A lone tryptophan sits midway along a helix of TrbK, a conjugative transfer region protein from Martelella. Glutamates lie toward one end of this stretch and arginines toward the other, and together they make up the site for our antibody Fv.

Here is the target: MALLAALGLSACVSSPDEPIVITKLVKPVLPSEARKRCAAPSALPDDRGLSEAEVTSLWGTDRLNLRTCETRRAGAVNAVDAAPETMEADHGY

And here is the starting design: VH: EVQLVQSGAEVKKPGESLRISCKGSGYDFTAFIISWVRQMPGKGLEWMGRIIIDISITNYSPSFQGHVTLSADKSISTAYLQWSSLKASDTAIYYCARIDFEGGLGFDSWGQGTLVTVSS VL: DIQMTQSPSSLSASVGDRVTITCRASQSIRIWLNWYQQKPGKAPKLLIYAADKLQSGVPSRFSGRLSGTDFTLTISSLQPEDFATYYCQQNYNLPYTFGQGTKVEIK

Structure prediction before any mutation:
């Protein structure tokens, strides 16, 4: 009868307790301008043709509004892209 | 603040070429129209033409068609008025002016003017 | 081309006077008329756009009106700084055209 068989159980060697990492999701902060809606397209008269002045003014106004709205869109995307996805929290035991 | 700053006064002879400039600052230069206006000594204002900067489309008054060329360099926010062959009758003050698409297409900001003197 | 006929060519007035300048278009231009002020040696300055709308920073003594193809600029009480030449300008169609100007002088 071998009294040396007691070493066959690899006891789970207790490691030091691992810290509990708590991950917190970060909500990006948007520029206030980025929350504004795009302007609607310019209204057109429905009972007549447009003069050169009207075409120039309405076409250009819509293009200016589109530039503004693209700036807002890009601002929102940049804010999201620059924000960290998570932050590390304290260790828990 | 919106500013249009024009190049300095020029003294030239008939047949010479000339390009004068108009530099915009304080706004998105490419989003607007630049017009050029001539004022002969003691006379009124004459519209010469315009350039829609963003798309580089030009329109000329018939009196100046084929006589002058309008252009722009978007990278330095500058519009140009150019003659290939000046005449004595080109002696005048030349203004650039910004046109906003909103607000009735008013010329709402003007350069200080460039005096061009053409004499033998 | 649209002709702009401006009247009078000149006028003399005293400080405090009501001044009216008229511009007539050779065809309908709807509301597409602007008014400019030019002082000697200076660039023009936009006063009124779209016939009757006051440009920002322009004193309320300036006003515009239209009736058909007749447009008026009114200065309700002339001030010393208002002695200048005034131009109307249509931008309804190309080519854009100016009136010949009205010089307002000290009486």
């Amino acid at each position: 009868m071998a009294l040396l068989a007691a070493l066959g159980l690899s006891a789970c060697v207790s490691s030091p307790d691992e810290p509990i990492v708590i991950t917190k999701l970060v909500k990006p902060v948007l520029p206030s301008e980025a929350r504004k809606r795009c302007a609607a397209p310019s209204a057109l008269p429905d009972d007549r043709g447009l003069s050169e002045a009207e075409v120039t003014s309405l076409w250009g106004t819509d293009r200016l509004n589109l530039r503004t709205c693209e700036t807002r869109r890009a601002g929102a995307v940049n804010a999201v892209d620059a924000a960290p996805e998570t932050m590390e929290a304290d260790h828990g035991y | 603040e919106v500013q249009l700053v024009q190049s300095g006064a020029e003294v030239k002879k008939p047949g010479e070429s000339l390009r004068i400039s108009c530099k915009g600052s304080g706004y998105d230069f490419t989003a607007f129209i630049i017009s050029w206006v001539r004022q002969m000594p003691g006379k009124g204002l004459e519209w010469m033409g315009r350039i829609i900067i963003d798309i580089s489309i030009t329109n000329y008054s018939p009196s100046f068609q084929g006589h002058v060329t309008l252009s722009a360099d978007k990278s330095i926010s500058t519009a140009y008025l150019q003659w290939s062959s000046l005449k004595a009758s080109d002696t005048a003050i030349y203004y650039c002016a910004r046109i906003d698409f909103e607000g009735g297409l008013g010329f709402d900001s003007w350069g200080q003017g460039t005096l061009v003197t053409v004499s033998s | 081309d649209i002709q702009m006929t401006q009247s009078p060519s000149s006028l003399s007035a005293s400080v405090g006077d009501r001044v009216t300048i008229t511009c007539r278009a050779s065809q309908s231009i709807r509301i597409w008329l602007n008014w400019y002020q030019q002082k000697p040696g200076k660039a023009p300055k936009l006063l009124i756009y779209a016939a009757d709308k006051l440009q920002s920073g322009v004193p309320s003594r300036f006003s515009g009106r239209l009736s058909g193809t007749d447009f008026t600029l009114t200065i309700s009480s002339l001030q010393p700084e208002d002695f200048a030449t005034y131009y109307c300008q249509q931008n309804y169609n190309l080519p854009y055209t100016f009136g010949q100007g009205t010089k307002v002088e000290i009486k």

Every structure and outcome below comes from computation, and none has been measured. Numbering runs sequentially along each chain, with no antibody scheme. Antibody residues are marked heavy or light, and all others belong to the target. Each variant is built on the best design so far, the working design, and compared with it.

Heavy Thr30, in CDR-H1, hydrogen bonds to the target's Arg67. Does heavy T30A raise binding? It doesn't; predicted binding is flat, and the threonine stays. Alanine only grazes Arg67, and heavy Phe101 slips off Trp59 and Leu64, so these contacts seem to count for little.

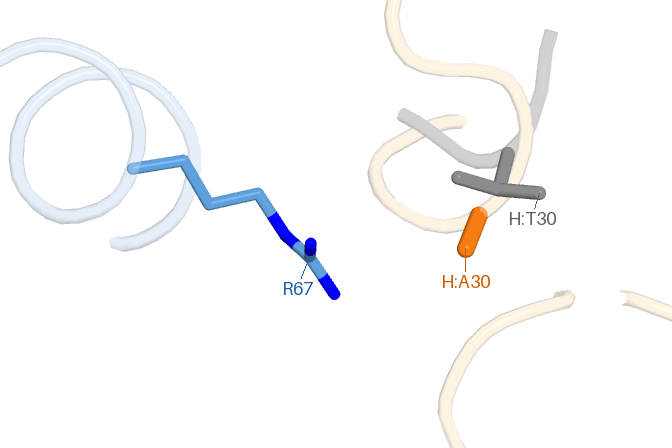
Heavy T30A beside Arg67, with the old side chain in gray, the new one in orange and the target in blue. Dashes in these pictures mark polar contacts in a single prediction; some don't hold up in repeat predictions, and the text doesn't count them.

Light Trp32, in CDR-L1, lies against Ala53, Glu54 and Ser57. Where does light W32I stand relative to the working design? Behind it, by prediction. The variant finds no reliable placement on the target, so there are no contacts to read. Perhaps a branched side chain cannot cover the helix as a flat ring does.

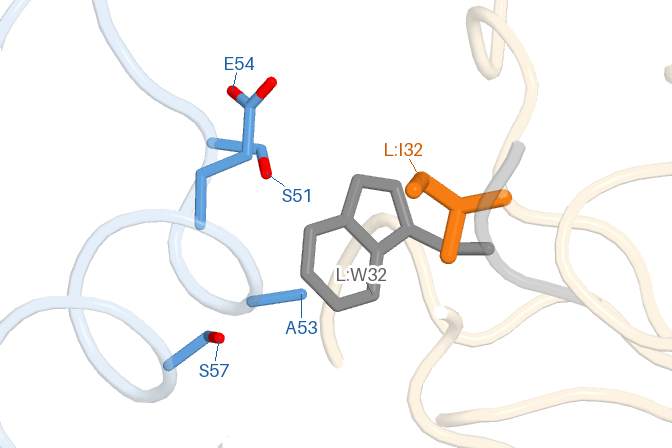
Light W32I with the target's Ser51, Ala53, Glu54 and Ser57.

Heavy Ile52, in CDR-H2, rests on the target's tryptophan, Trp59. What does heavy I52Y do to the interaction? It tightens the modelled interaction and joins the working design. Tyrosine still meets Trp59 but also reaches Arg63, lying against it and forming a hydrogen bond, while heavy Arg50 gains a hydrogen bond to Thr56. An aromatic ring with a polar tip probably suits a spot shared by tryptophan and arginine.

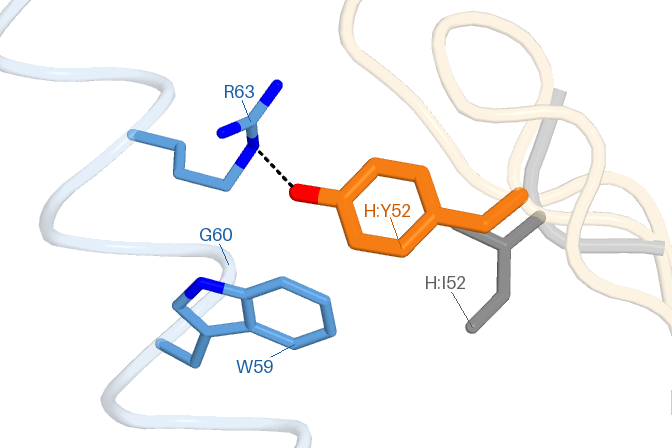
Heavy I52Y with the target's Trp59, Gly60 and Arg63.

Heavy Tyr52 now spans Trp59 and Arg63, and heavy Ile55 also touches Trp59. How does heavy Y52R with heavy I55T fare? Far worse in the prediction, with no dependable bound arrangement. Arginine may repel Arg63, and threonine offers Trp59 less nonpolar surface, but this variant cannot separate the two effects.

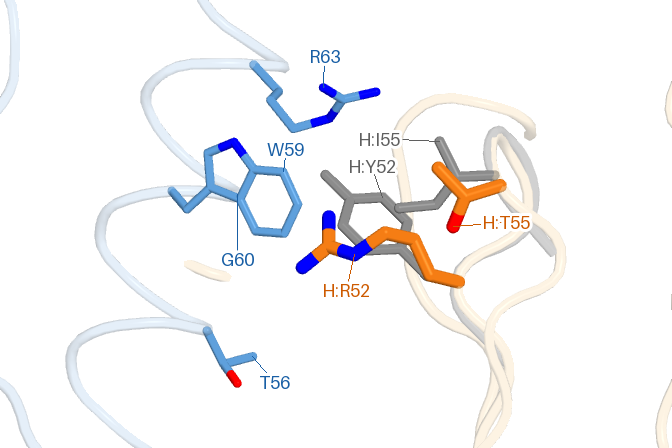
Heavy Y52R and I55T with the target's Thr56, Trp59, Gly60 and Arg63.

Heavy Asp28, in CDR-H1, forms a salt bridge with Arg67. Does heavy D28F improve binding? No, it lowers predicted binding. Phenylalanine settles against Arg67, and heavy Arg50 loses its bond to Thr56. Touching this arginine is apparently a poor substitute for pairing with its charge.

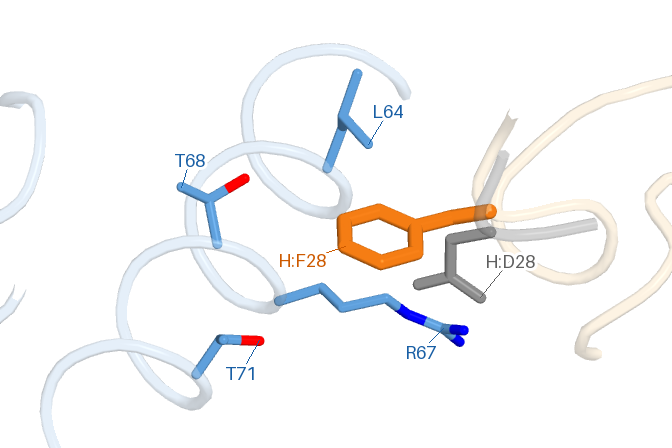
Heavy D28F with the target's Leu64, Arg67, Thr68 and Thr71.

Heavy Phe101, in CDR-H3, covers Thr56 and Gly60 and has a backbone hydrogen bond with Ser57. Where does heavy F101H land? Far behind the working design in computed binding. Histidine keeps the Ser57 bond and the Gly60 contact but leaves Thr56, and heavy Tyr52 comes away from Arg63. Glycine exposes a flat patch on a helix, which likely favors the larger, less polar ring.

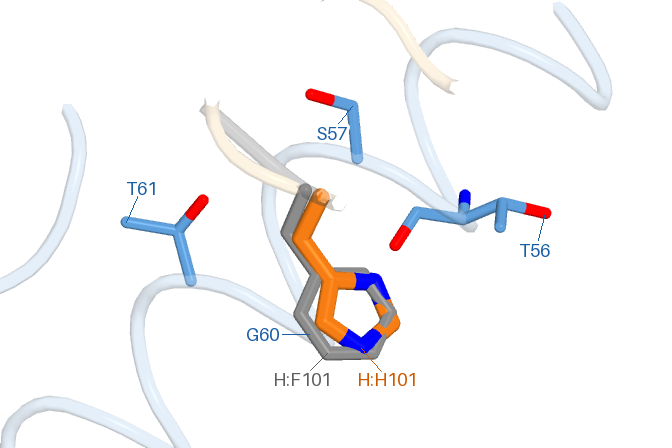
Heavy F101H with the target's Thr56, Ser57, Gly60 and Thr61.

At opposite ends of the site, heavy Thr30 bonds to Arg67 and light Leu94, in CDR-L3, leans on Glu52. What do heavy T30A and light L94M do together? They tighten the predicted interaction, and both are carried forward. Methionine stays against Glu52 and adds a backbone hydrogen bond to it. The new alanine only brushes Arg67, heavy Ala31 stops resting on that arginine, and heavy Arg50 loses its salt bridge with Glu52. Heavy T30A was neutral alone, which hints that methionine helps seat its loop, although that earlier test used a different working design.

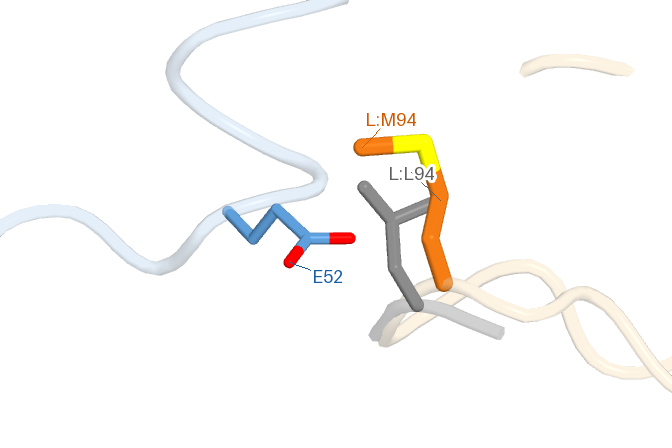
Light L94M with the target's Glu52.

Light Trp32 still covers Ala53, Glu54 and Ser57. How does light W32Y fare against the target? About equally in the prediction, so tryptophan stays. Tyrosine rests only on Ala53. Meanwhile heavy Tyr52 loses its hydrogen bond to Arg63, heavy Phe101 leaves Thr56 and heavy Glu102 leaves Thr61. The contacts don't explain why this costs so little, though an aromatic ring over Ala53 may be enough.

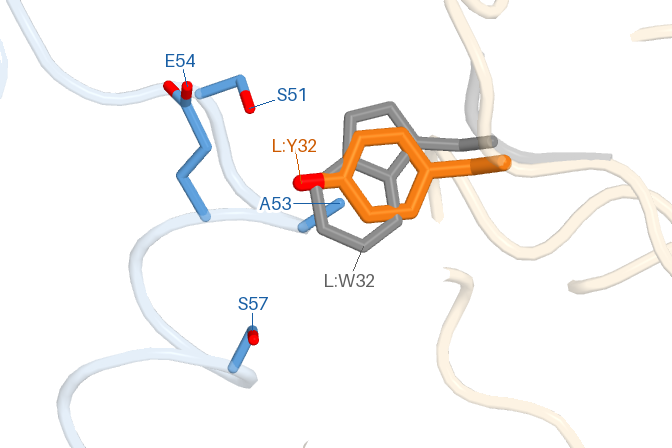
Light W32Y with the target's Ser51, Ala53, Glu54 and Ser57.

Heavy Asp54, in CDR-H2, makes salt bridges with Arg63 and Arg67. Does heavy D54Y raise binding? It doesn't; predicted binding falls steeply. The new tyrosine hardly reaches either arginine, and heavy Tyr52 no longer lies against Arg63, though heavy Ala31 returns to Arg67. A compact negative charge between these positive side chains looks like an anchor of the interface.

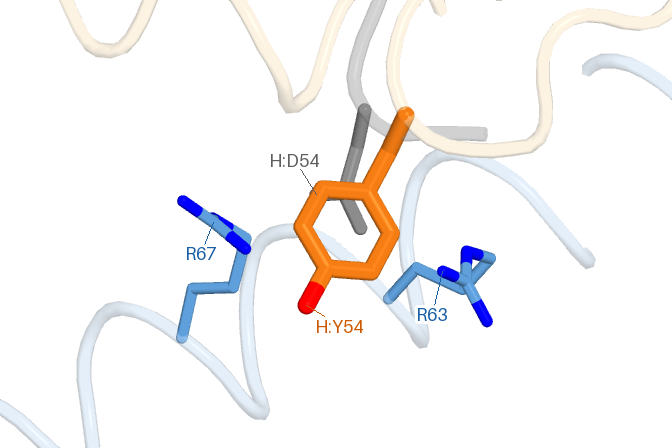
Heavy D54Y with the target's Arg63 and Arg67.

Heavy Phe32, in CDR-H1, sits against Leu64. Where does heavy F32L stand? Behind the working design, as modelled. Leucine makes no consistent contact with the target. Heavy Tyr27 picks up Leu64, while heavy Phe101 loses Thr56. The smaller side chain probably falls short of this nonpolar spot, and its neighbor does not seem to make up the difference.

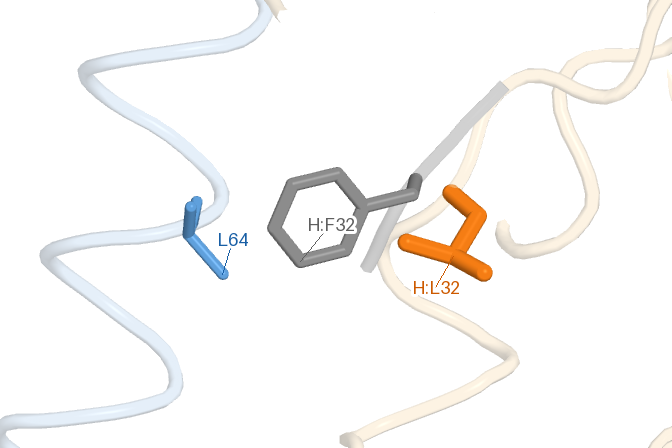
Heavy F32L with the target's Leu64.

Back at light Trp32, over Ala53, Glu54 and Ser57, what does light W32D do to the interaction? It is predicted to loosen it. Aspartate just skims Ala53, and heavy Tyr52 loses its hydrogen bond to Arg63. A negative charge near Glu54 may be unwelcome, but since isoleucine also fell behind and tyrosine held level, the missing ring is the simpler explanation.

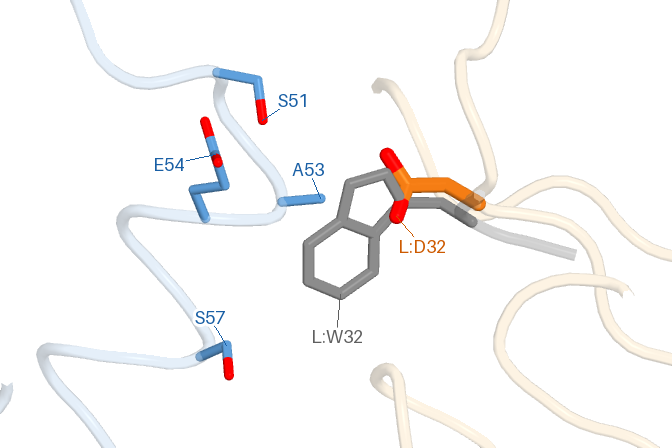
Light W32D with the target's Ser51, Ala53, Glu54 and Ser57.

Heavy Arg50, in CDR-H2, hydrogen bonds to Thr56, and light Asn93, in CDR-L3, is in faint contact with Glu52. How does heavy R50D with light N93S fare? Worse, by computation. Serine gains a hydrogen bond to Glu52 and heavy Ala31 meets Arg67, but the aspartate has no lasting hold on the target. Losing the arginine's reach and charge could outweigh the new bond, though neither change is tested alone.

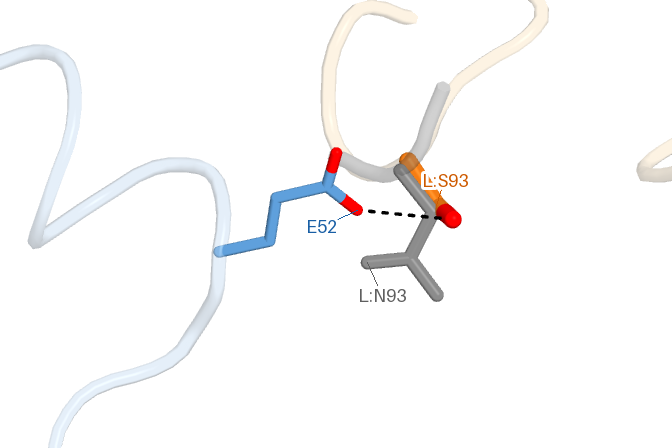
Light N93S with the target's Glu52.

Heavy Tyr52 lies on Trp59 and Arg63 and bonds to the latter, while light Asn91, in CDR-L3, grazes Ala53. Does heavy Y52R with light N91T strengthen binding? No, predicted binding drops. Threonine grazes Ala53 as before, but the new arginine puts positive charge close to Arg63. Heavy Asp54 loses its bridge to Arg67, heavy Glu102 leaves Thr61, and light Tyr92 loses its backbone bond with Ala53. Repulsion is a plausible cause, although the light change may contribute.

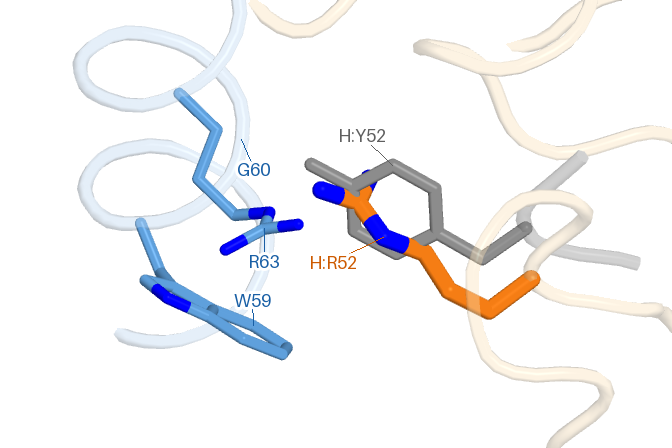
Heavy Y52R with the target's Trp59, Gly60 and Arg63.

Light Asn93 only brushes Glu52. Where does light N93G stand relative to the working design? Behind it in predicted binding. Glycine brushes Glu52 too, and heavy Ala31 regains Arg67, but the bond between the backbones of light Tyr92 and the target's Ala53 disappears. Glycine may leave the loop too flexible to hold that neighbor in place.

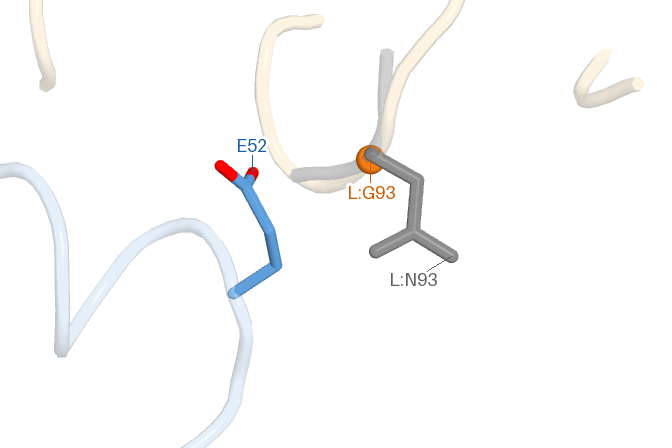
Light N93G with the target's Glu52.

Heavy Ala31, in CDR-H1, rests on Leu64 in the working design. What does heavy A31G do to the interaction? It tightens the computed interaction, and the change is kept. Glycine makes only glancing contact with Leu64 and Arg67, so the contacts don't explain the gain. Removing the methyl group might ease crowding or let the loop relax.

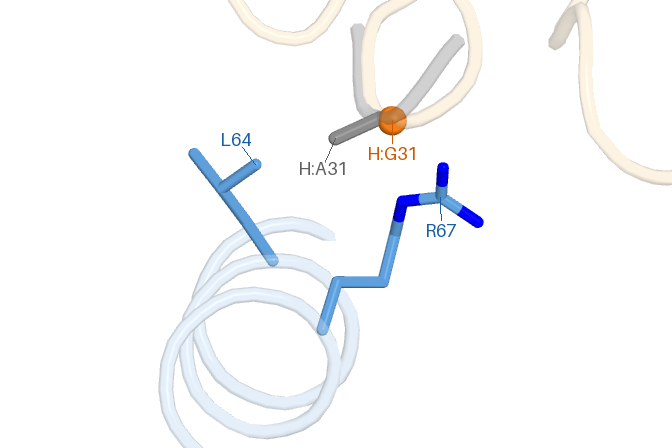
Heavy A31G with the target's Leu64 and Arg67.

Heavy Tyr52 still lies against Trp59 and Arg63, now without its hydrogen bond, and light Met94 holds Glu52 through close contact and a backbone bond. How does heavy Y52D with light M94Y fare? Far worse by prediction, with no trustworthy placement on the target. Aspartate may give up the cover over Trp59, or tyrosine may fit poorly beside Glu52, and we cannot tell which matters more.

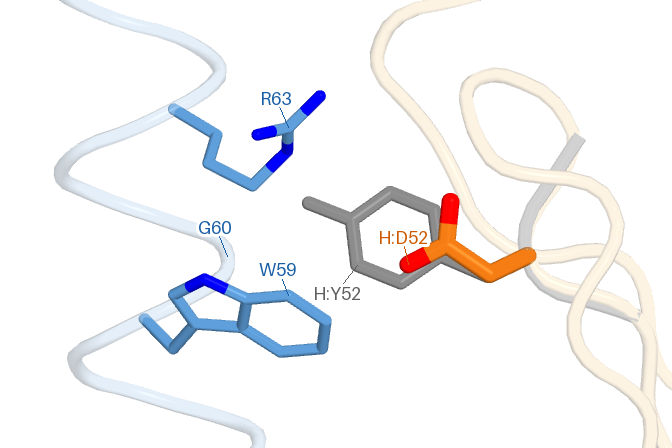
Heavy Y52D, laid onto the earlier design's pose, with the target's Trp59, Gly60 and Arg63.

Starting from the same heavy Tyr52, against Trp59 and Arg63, where does heavy Y52P land? Far behind the working design in modelled binding. Proline touches Trp59, as heavy Ile33 now does, but misses Arg63. Heavy Phe101 also leaves Thr56, and heavy Glu102 leaves Thr61. As with the original isoleucine, reaching only the tryptophan seems less useful, and proline may also distort the loop.

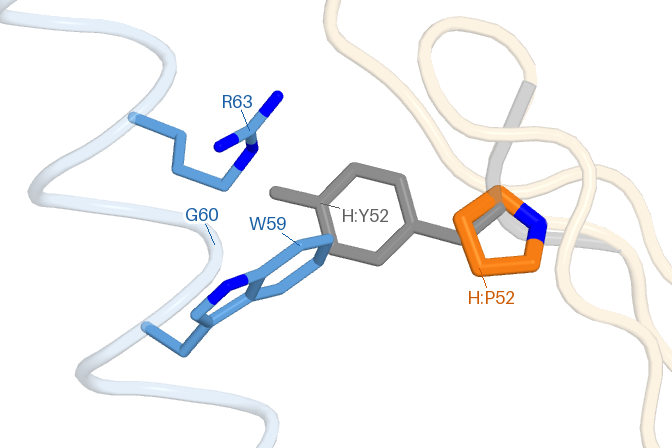
Heavy Y52P with the target's Trp59, Gly60 and Arg63.

Heavy Asp28 pairs with Arg67, while heavy Phe101 covers Thr56, Ser57 and Gly60 and keeps its backbone bond with Ser57. Does heavy D28Y with heavy F101L raise binding? It doesn't; predicted binding is much lower. Tyrosine lies on Leu64 and Arg67 with no salt bridge, and heavy Asp54 loses its own bridge to Arg67. Leucine retains the Ser57 bond and Gly60 contact but shifts from Thr56 toward Leu64. Lost charge pairing and the lost ring could each play a part.

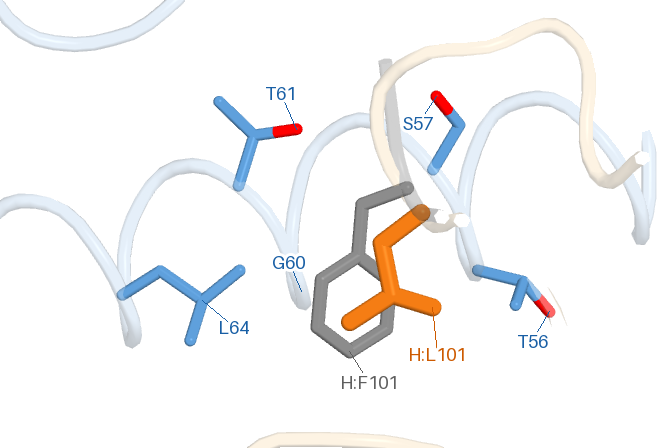
Heavy F101L with the target's Thr56, Ser57, Gly60, Thr61 and Leu64.

The best design overall carries heavy T30A, A31G and I52Y together with light L94M. It is predicted to bind far better than the starting design, with moderate confidence in the modelled interface.

Its sequence is: VH: EVQLVQSGAEVKKPGESLRISCKGSGYDFAGFIISWVRQMPGKGLEWMGRIYIDISITNYSPSFQGHVTLSADKSISTAYLQWSSLKASDTAIYYCARIDFEGGLGFDSWGQGTLVTVSS VL: DIQMTQSPSSLSASVGDRVTITCRASQSIRIWLNWYQQKPGKAPKLLIYAADKLQSGVPSRFSGRLSGTDFTLTISSLQPEDFATYYCQQNYNMPYTFGQGTKVEIK

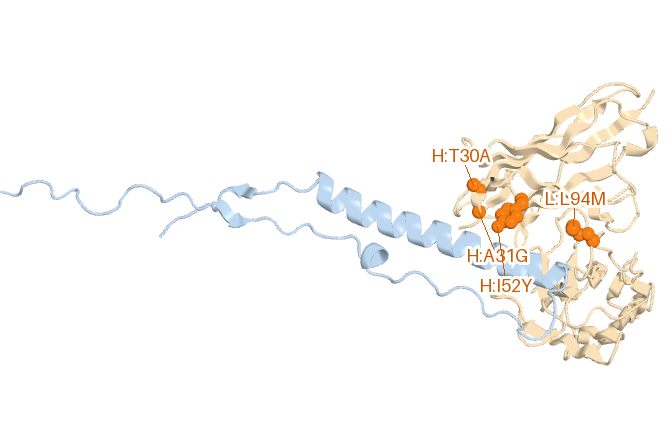
The whole final complex, with the target in pale blue, the antibody in pale orange and the side chains that differ from the start as orange spheres.

So what does this target want? At the arginine end of the helix, the predictions favor negative charge: heavy Asp54 between Arg63 and Arg67, and heavy Asp28 beside Arg67. Nearby they favor glycine at heavy 31 and the reach of heavy Phe32 toward Leu64, while heavy 30 accepts threonine or alanine.

Along the middle, they favor aromatic rings. Heavy Tyr52 spans Trp59 and Arg63, heavy Phe101 covers the patch around Thr56 and Gly60, and tryptophan or tyrosine at light 32 lies over Ala53. Nonpolar heavy Ile55 and heavy Leu105 fill in around them and heavy Arg50 bonds to Thr56, though none of these is tested alone. At the glutamate end, the favored design uses backbone hydrogen bonds, from light Tyr92 to Ala53 and from light Met94 to Glu52.

The predictions argue against trading those aspartates for rings, placing positive charge beside Arg63, or putting glycine at light 93. They also argue against replacing the large aromatic side chains with smaller ones, even when the replacement is nonpolar.